User: A loop phenylalanine, just past a lysine-bearing helix, marks this site on small ubiquitin-related modifier 8 isoform X1. The binder is an antibody Fv, numbered sequentially along each chain.

Target: MSANGGESTASIEMEKSKVTESTVAIKVTSQDGKETFFRIRRESQMKKLLIAYCQKFFLNYQTTRFFYEGDYFNHNKTPNELGMEDDVLIECLVEQLGGGGMSSSPKMAD

Starting design: VH: QVQLVQSGAEVKKPGSSVKVSCKASGGTFSSYIISWVRQAPGQGLEYLGWINMLSGFAKYNEKFKGRVTITADKSTSTAYMELSSLRSEDTAVYYCARDTDDPFDLDYNFAYWGQGTMVTVSS VL: DVVMTQSPLSLPVTLGQPASISCRSSQSVTVDDELNFLYWFQQRPGQSPRRLIYKASNRSSGVPDRFSGSGSGTDFTLKISRVEAEDVGVYYCMQFLHGPPTFGQGTKLEIK

This is the structural model for those sequences.
């Protein structure tokens, strides 16, 4: 989709450049390999992004696990507080919802 | 100002399908999420699903999976909801709603609603 | 799916008097004991729904301050301090912490 159907490409590129300076691009990858992209403000709590992800995919936030660089992290931290640069990768481990098997694989980064 | 304008009322026979459109205009460039909700006469609201207008990815309420198809035409900023195998119980007003126009706030909470499209299923 | 139960379902009120609507969810819709993913909508006769309250207690733009929301966990309340004629309609609560979003049955507010 064109950003706004007829607007100058140069104007759009200029806006994107300023947005990139104050925000961070984050990719959330689920266990099944599905990738979802966000861009959030560097001063916003990661919790906002993680809850938005769960809302969109009908997941339970309290039982969904998220990992940054292989480790669990404090969701109340901002990208700046976590030292995130651009192009951040978050891995999502979605636990079985309802009726799930008792022998699910152990959770690693707990 | 954000506006969502829907296609006009439709009368359909059981077993057929209906496709409702929702044209989005105004507001700032944002997440491009359009949600669909319906309301049977004299009854409450029921969520159908959402679509990302930019990517074309759609997620459905499992209750309706298999009968509802949500699509988008980003060149016209228009979302479509198609419901197949219509029954009399599908008689309802169908609404589209837009969650937010701030892509960095991620506060998806149905801020803007279309005017509604009445779909009547009768023999 | 999270079940949202409203009470009362019919609410006749005298003009100028307060009104209170209860909404109970089958699961908590609160994160960290502070973030409440509970929303209130007003639907006037013949109109589309209009969001009144988001995150349990925040009024949407243009909503009069006689409307207020409160609660946490599984119990939430919408209050109208002084009912006016334009408040006639059906009020719905909705949760959107647990997908899919789900609505209460609605409370029809009428003037006695």

How do they meet?

Reply: Both chains surround target Phe58, while CDR-H3 and CDR-L1 flank the helix. Every structure and binding effect here comes from computation, not experiment.

User: Does heavy p.Asp102Asn make a stronger or weaker binder?

Reply: Weaker, by prediction. Heavy Asp102 in CDR-H3 forms a salt bridge with target Arg41. Asparagine keeps the shape but drops the charge, which probably matters in this arrangement, though the mutant has no reliable pose.

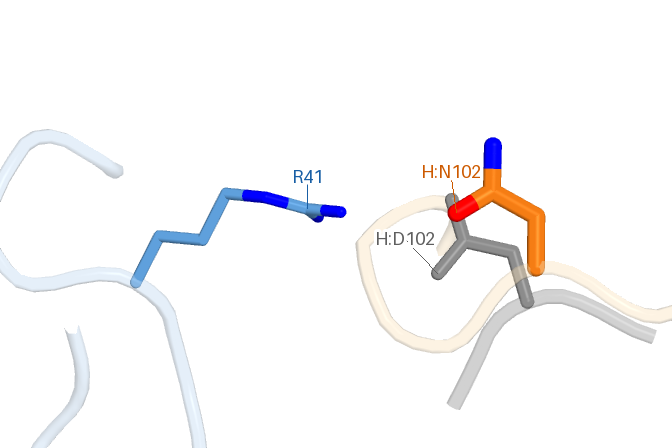
Heavy p.Asp102Asn is overlaid on the earlier pose beside target Arg41, with the old side chain gray, the new orange and target residues blue. These views use one predicted model apiece and draw its polar contacts as dashes; the text follows the consensus of the predictions, so the two can differ.

User: Would light p.Asp32Leu make it a poorer binder?

Reply: Yes, far poorer in the model. Light Asp32 in CDR-L1 pairs with target Lys47. Leucine cannot balance that positive charge, plausibly why the mutant's placement becomes uncertain.

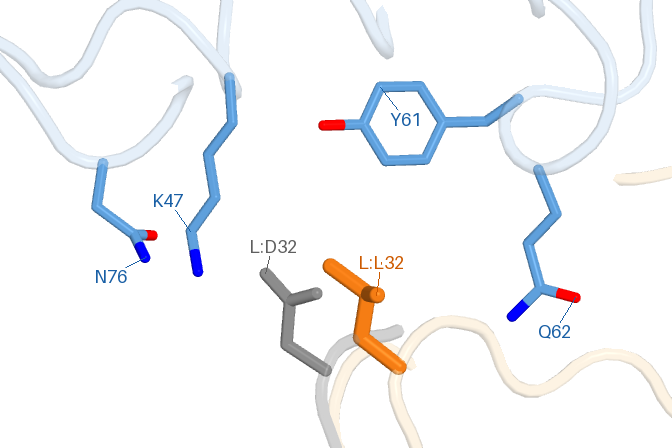
Light p.Asp32Leu appears with target Lys47, Tyr61, Gln62 and Asn76.

User: Which binds more strongly, light p.Gly99Val or the best design so far?

Reply: The starting design, by a wide predicted margin. Light Gly99 in CDR-L3 only grazes target Phe58, yet valine leaves no dependable pose. Its branched side chain may crowd the loop.

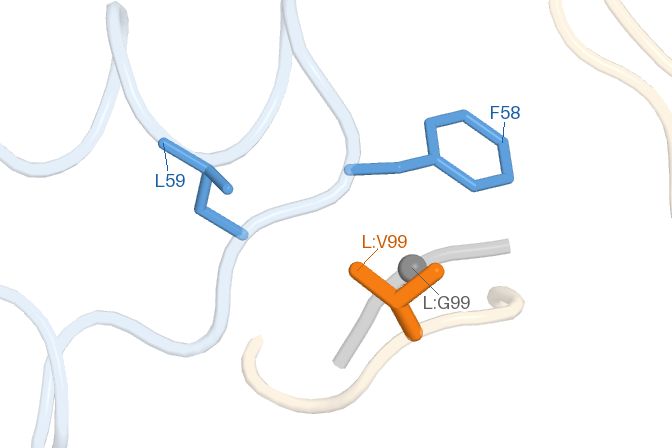
Light p.Gly99Val is shown with target Phe58 and Leu59.

User: Does light p.Gly99Ala affect binding at all?

Reply: Yes, it greatly weakens predicted binding. The glancing contact with target Phe58 again gives way to an uncertain pose. If even a methyl is too much, the loop may need glycine's backbone freedom.

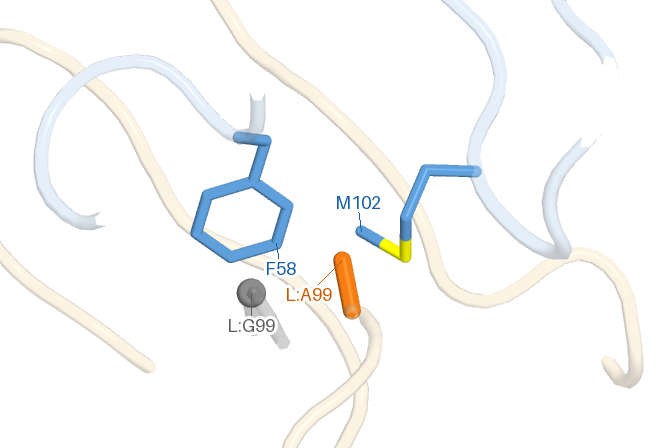
Light p.Gly99Ala is drawn with target Phe58 and Met102.

User: Would you call light p.Gly99Trp stronger or weaker?

Reply: Far weaker, as computed. An indole could in principle cover more of target Phe58 than glycine does, but no convincing pose emerges. Small, branched and aromatic replacements all suggest a need for glycine itself.

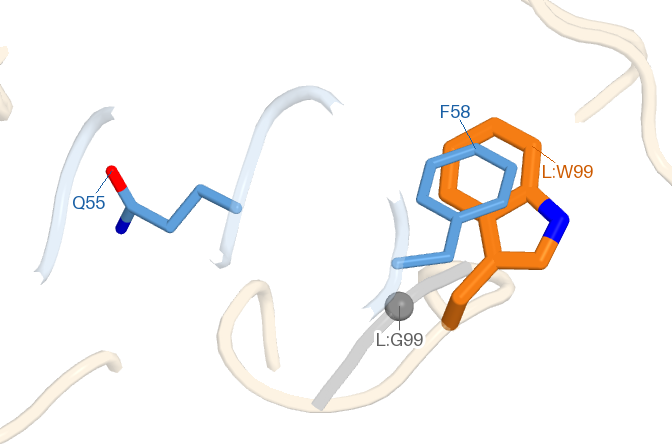
Light p.Gly99Trp is overlaid on the earlier pose with target Gln55 and Phe58.

User: Suppose light p.Val31Ser is present. Is the binder poorer?

Reply: Yes, it is predicted to be much poorer. Light Val31 rests against target Ile51 and Tyr61. Small, polar serine presumably cannot cover that hydrophobic patch, and the mutant cannot be placed reliably.

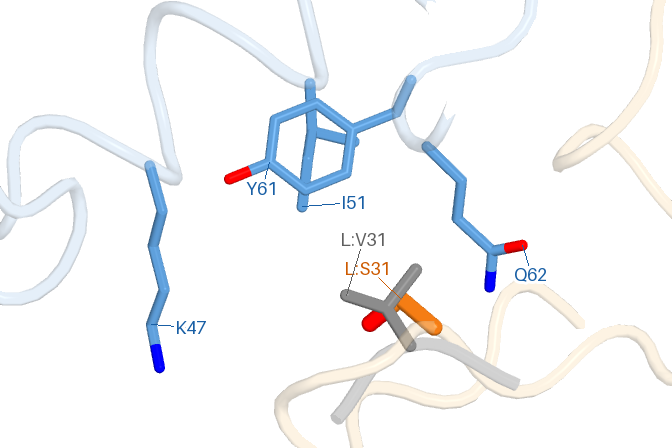
Light p.Val31Ser appears with target Lys47, Ile51, Tyr61 and Gln62.

User: How does heavy p.Tyr32Ile/light p.Tyr39Gln rank against the best design so far?

Reply: Far below it in predicted binding. Heavy Tyr32 has no lasting target contact, light Tyr39 only brushes target Gln55, and the mutant's pose is unclear. The rings may support the antibody's loops, but neither mutation can be blamed alone.

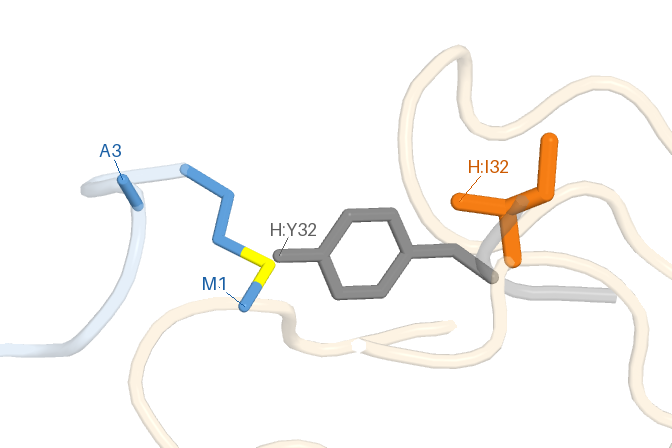
Heavy p.Tyr32Ile is overlaid on the earlier pose with target Met1 and Ala3.

User: Does heavy p.Tyr108Thr do anything to binding?

Reply: Not really; it is predicted to be neutral, so the starting design stays. Heavy Tyr108 lies against target Ala52 and Lys56, whereas threonine makes no persistent contact, and heavy Lys59 leaves target Phe57. In possible compensation, target Lys56 gains packing from heavy Ile33 and a hydrogen bond from heavy Asn109.

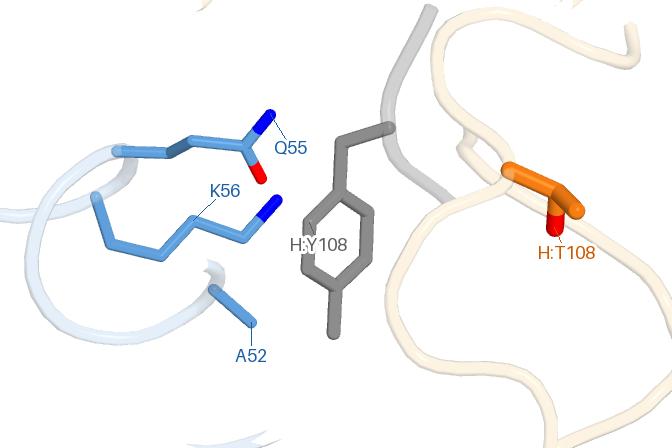
Heavy p.Tyr108Thr is shown with target Ala52, Gln55 and Lys56.

User: Is the binder stronger or weaker with heavy p.Phe57Gln?

Reply: Stronger in the model, making it the best design so far. Both side chains at this CDR-H2 position lean on the target's own Phe57, while heavy Leu106 loses its contact with target Phe38. Glutamine may suit a partly exposed position better, but the contacts do not explain the gain.

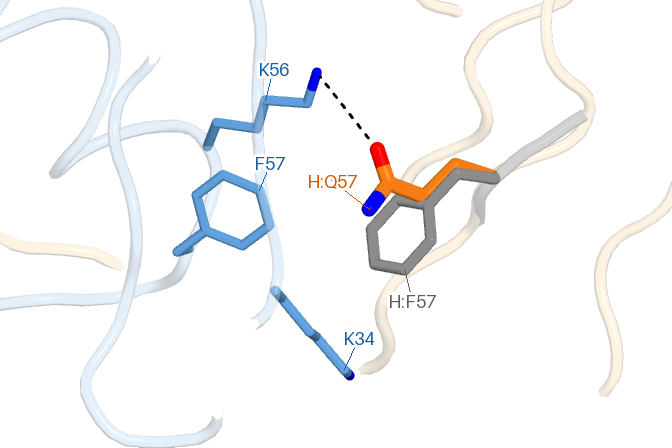
Heavy p.Phe57Gln appears with target Lys34, Lys56 and Phe57.

User: Would adding light p.Pro101Ser give a poorer binder?

Reply: Yes, predicted binding falls sharply. Light Pro101 only skims target Phe58 here, but serine leaves the pose unresolved. Proline's rigid ring probably shapes CDR-L3.

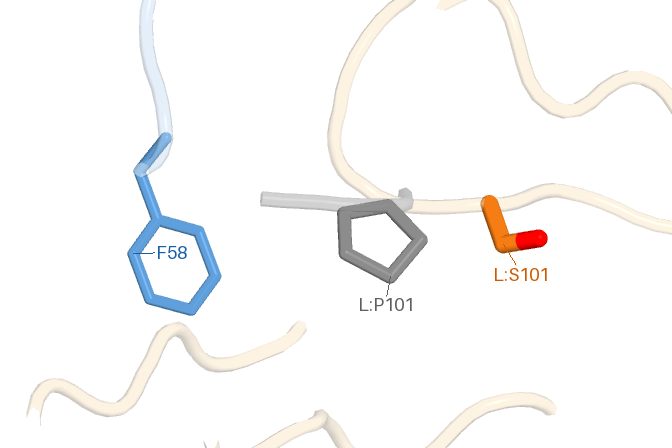
Light p.Pro101Ser is drawn beside target Phe58.

User: Rank light p.His98Leu against the best design so far.

Reply: The mutant is predicted to bind more strongly and is carried forward. Histidine and leucine both contact target Asn60, but the pose shifts. Leucine may fit that loop better, although it gains no new partner.

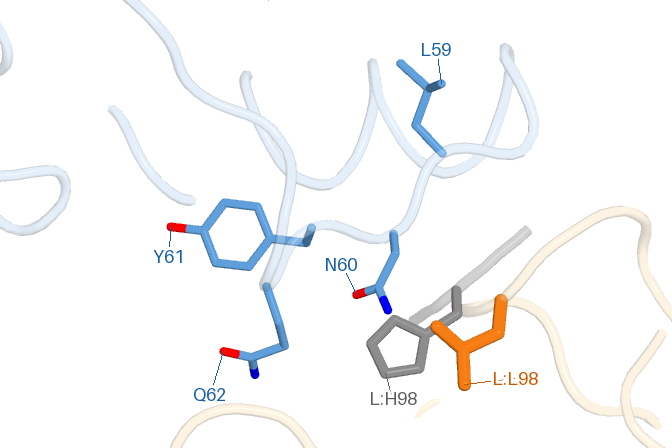
Light p.His98Leu appears with target Leu59, Asn60, Tyr61 and Gln62.

User: Does light p.Pro100Leu change binding?

Reply: Yes, computed binding is much weaker. Leucine still meets target Phe58, as proline does, but the antibody moves: heavy Leu106 gains target Leu49 and heavy Asp101 loses target Lys56. Proline's hold on the backbone seems to matter beyond the contact itself.

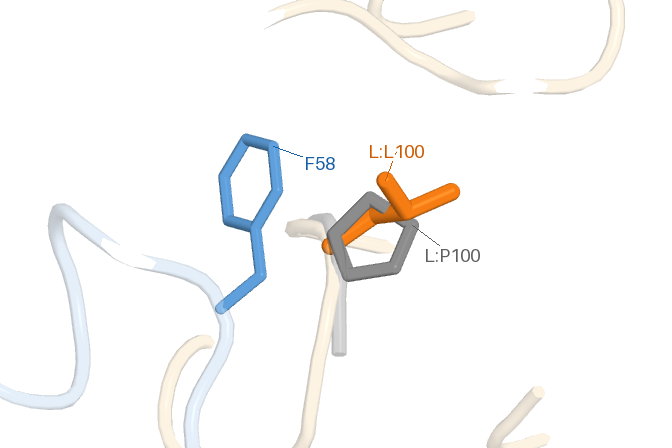
Light p.Pro100Leu is shown at target Phe58, with the old binder overlaid on the new pose.

User: Is heavy p.Phe104Ser a stronger or weaker binder?

Reply: Weaker, by prediction. Heavy Phe104 covers target Ile40 and Arg41 on a strand, while serine reaches only Arg41. The pose shifts, with the same gain and loss elsewhere as in the previous mutant. Losing the ring's broad surface is the likely cost.

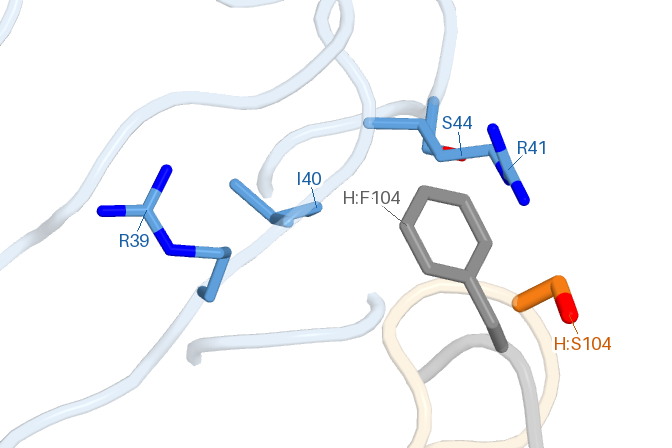
Heavy p.Phe104Ser appears with target Arg39, Ile40, Arg41 and Ser44.

User: Suppose heavy p.Asp102Ser is present. Does binding suffer?

Reply: No, it is modelled as about equal, and the mutation is not kept. Heavy Asp102 now merely grazes target Arg39, so serine, with no stable contact, removes no salt bridge. That may explain the contrast with asparagine earlier. As the pose moves, heavy Tyr108 gains target Ala52 and Lys56, heavy Leu106 gains target Leu49, and heavy Asp101 loses target Lys56.

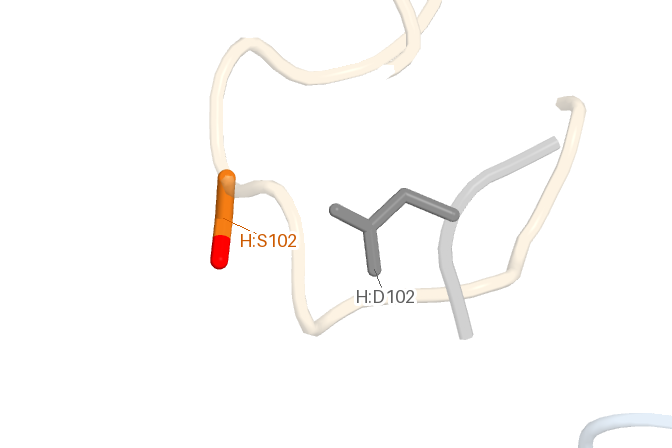
Heavy p.Asp102Ser is shown with the old binder overlaid on the new pose and no target residue nearby.

User: Which binds better, light p.Phe37Leu or the best design so far?

Reply: The best design so far, according to the prediction. Light Phe37 presses against target Ile51 and Gln55 on the helix. Leucine hardly reaches either, suggesting it is too small for the space.

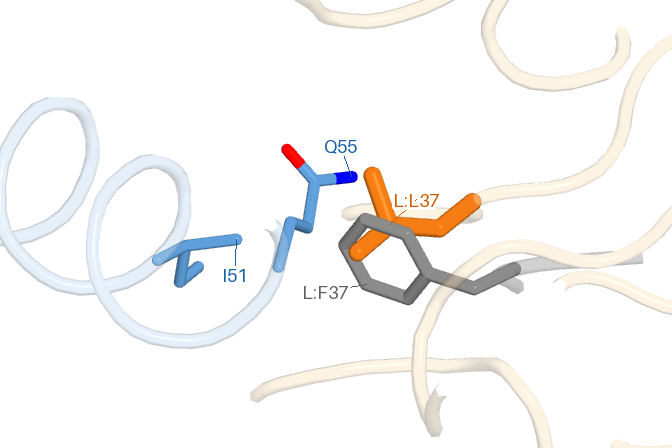
Light p.Phe37Leu is drawn with target Ile51 and Gln55.

User: Does heavy p.Ser31Asp have any effect?

Reply: Yes, it strengthens predicted binding and is kept. Neither residue at this CDR-H1 position holds a target contact, so the effect looks indirect, perhaps attraction to a positively charged site. In the shifted pose, heavy Asp102 and Asp105 form salt bridges with target Arg41 and Lys48 respectively, heavy Leu106 regains target Phe38, and heavy Asp101 leaves target Lys56.

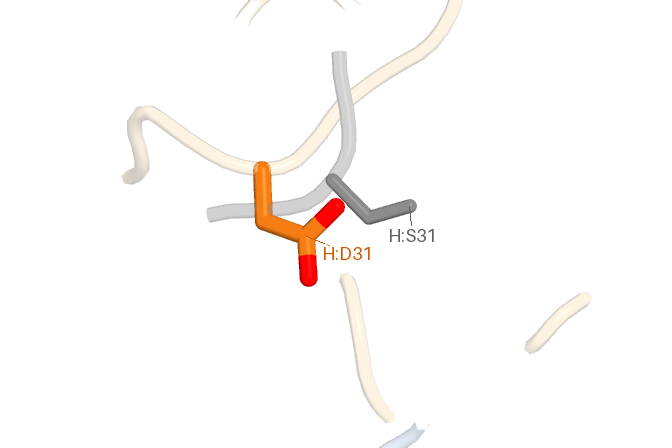
Heavy p.Ser31Asp is shown with no target residue close enough to draw.

User: Would you call heavy p.Ala58Thr/p.Tyr108Ile stronger or weaker?

Reply: Stronger, as computed, and both mutations are kept. Heavy position 58 makes no consistent target contact either way. Heavy Tyr108 lies against target Ala52, Gln55 and Lys56; isoleucine retains Lys56 and makes a backbone hydrogen bond to Gln55. The backbone of heavy Leu106 also bonds to target Lys56, while the two salt bridges just gained disappear. CDR-H3 may sit better on the helix, but neither mutation can be credited alone.

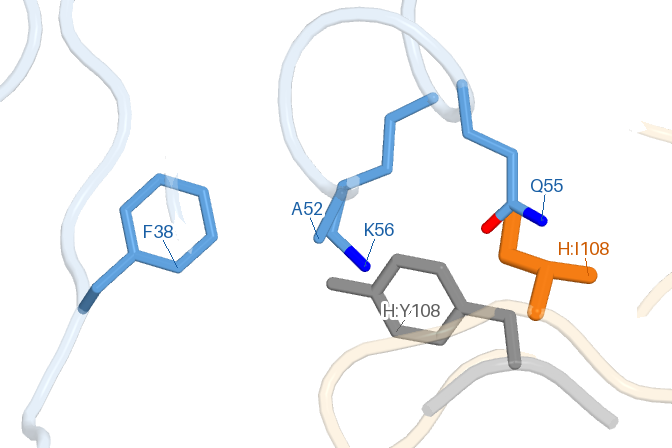
Heavy p.Tyr108Ile appears with target Phe38, Ala52, Gln55 and Lys56.

User: Which design is best overall?

Reply: The one combining heavy p.Ser31Asp/p.Phe57Gln/p.Ala58Thr/p.Tyr108Ile with light p.His98Leu. It is predicted to bind far better than the start, through a confidently modelled interface.

Its sequence: VH: QVQLVQSGAEVKKPGSSVKVSCKASGGTFSDYIISWVRQAPGQGLEYLGWINMLSGQTKYNEKFKGRVTITADKSTSTAYMELSSLRSEDTAVYYCARDTDDPFDLDINFAYWGQGTMVTVSS VL: DVVMTQSPLSLPVTLGQPASISCRSSQSVTVDDELNFLYWFQQRPGQSPRRLIYKASNRSSGVPDRFSGSGSGTDFTLKISRVEAEDVGVYYCMQFLLGPPTFGQGTKLEIK

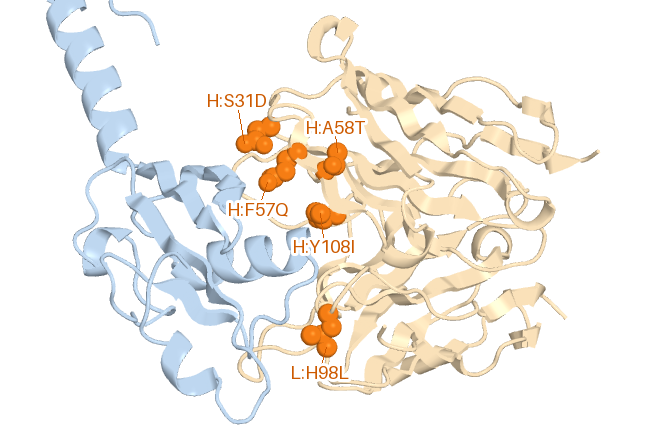
The whole complex shows the target in pale blue, the binder in pale orange and the mutated side chains as orange spheres.

User: What does this target want from a binder?

Reply: The predictions favor enclosing target Phe58 with heavy Tyr47 and Lys59 and light Phe96, Pro100 and Pro101, keeping light Gly99 beside them. Along the helix, they favor an acid at light 32 for target Lys47, hydrophobic light Val31 and aromatic light Phe37 for target Ile51, and backbone hydrogen bonds to target Gln55 and Lys56.

Heavy Phe104 and Leu106 supply hydrophobic cover toward the target's strand. Also favored are light Leu98 against target Asn60, an acid at heavy 31, and heavy Gln57, which hydrogen-bonds to target Thr36 in the final model. Heavy 108 need not be aromatic, and the charge at heavy 102 seems to matter only in some poses.

The predictions argue against replacing the glycine or prolines of CDR-L3, removing the acid facing target Lys47, or shrinking the hydrophobic side chains over target Ile40 and Ile51.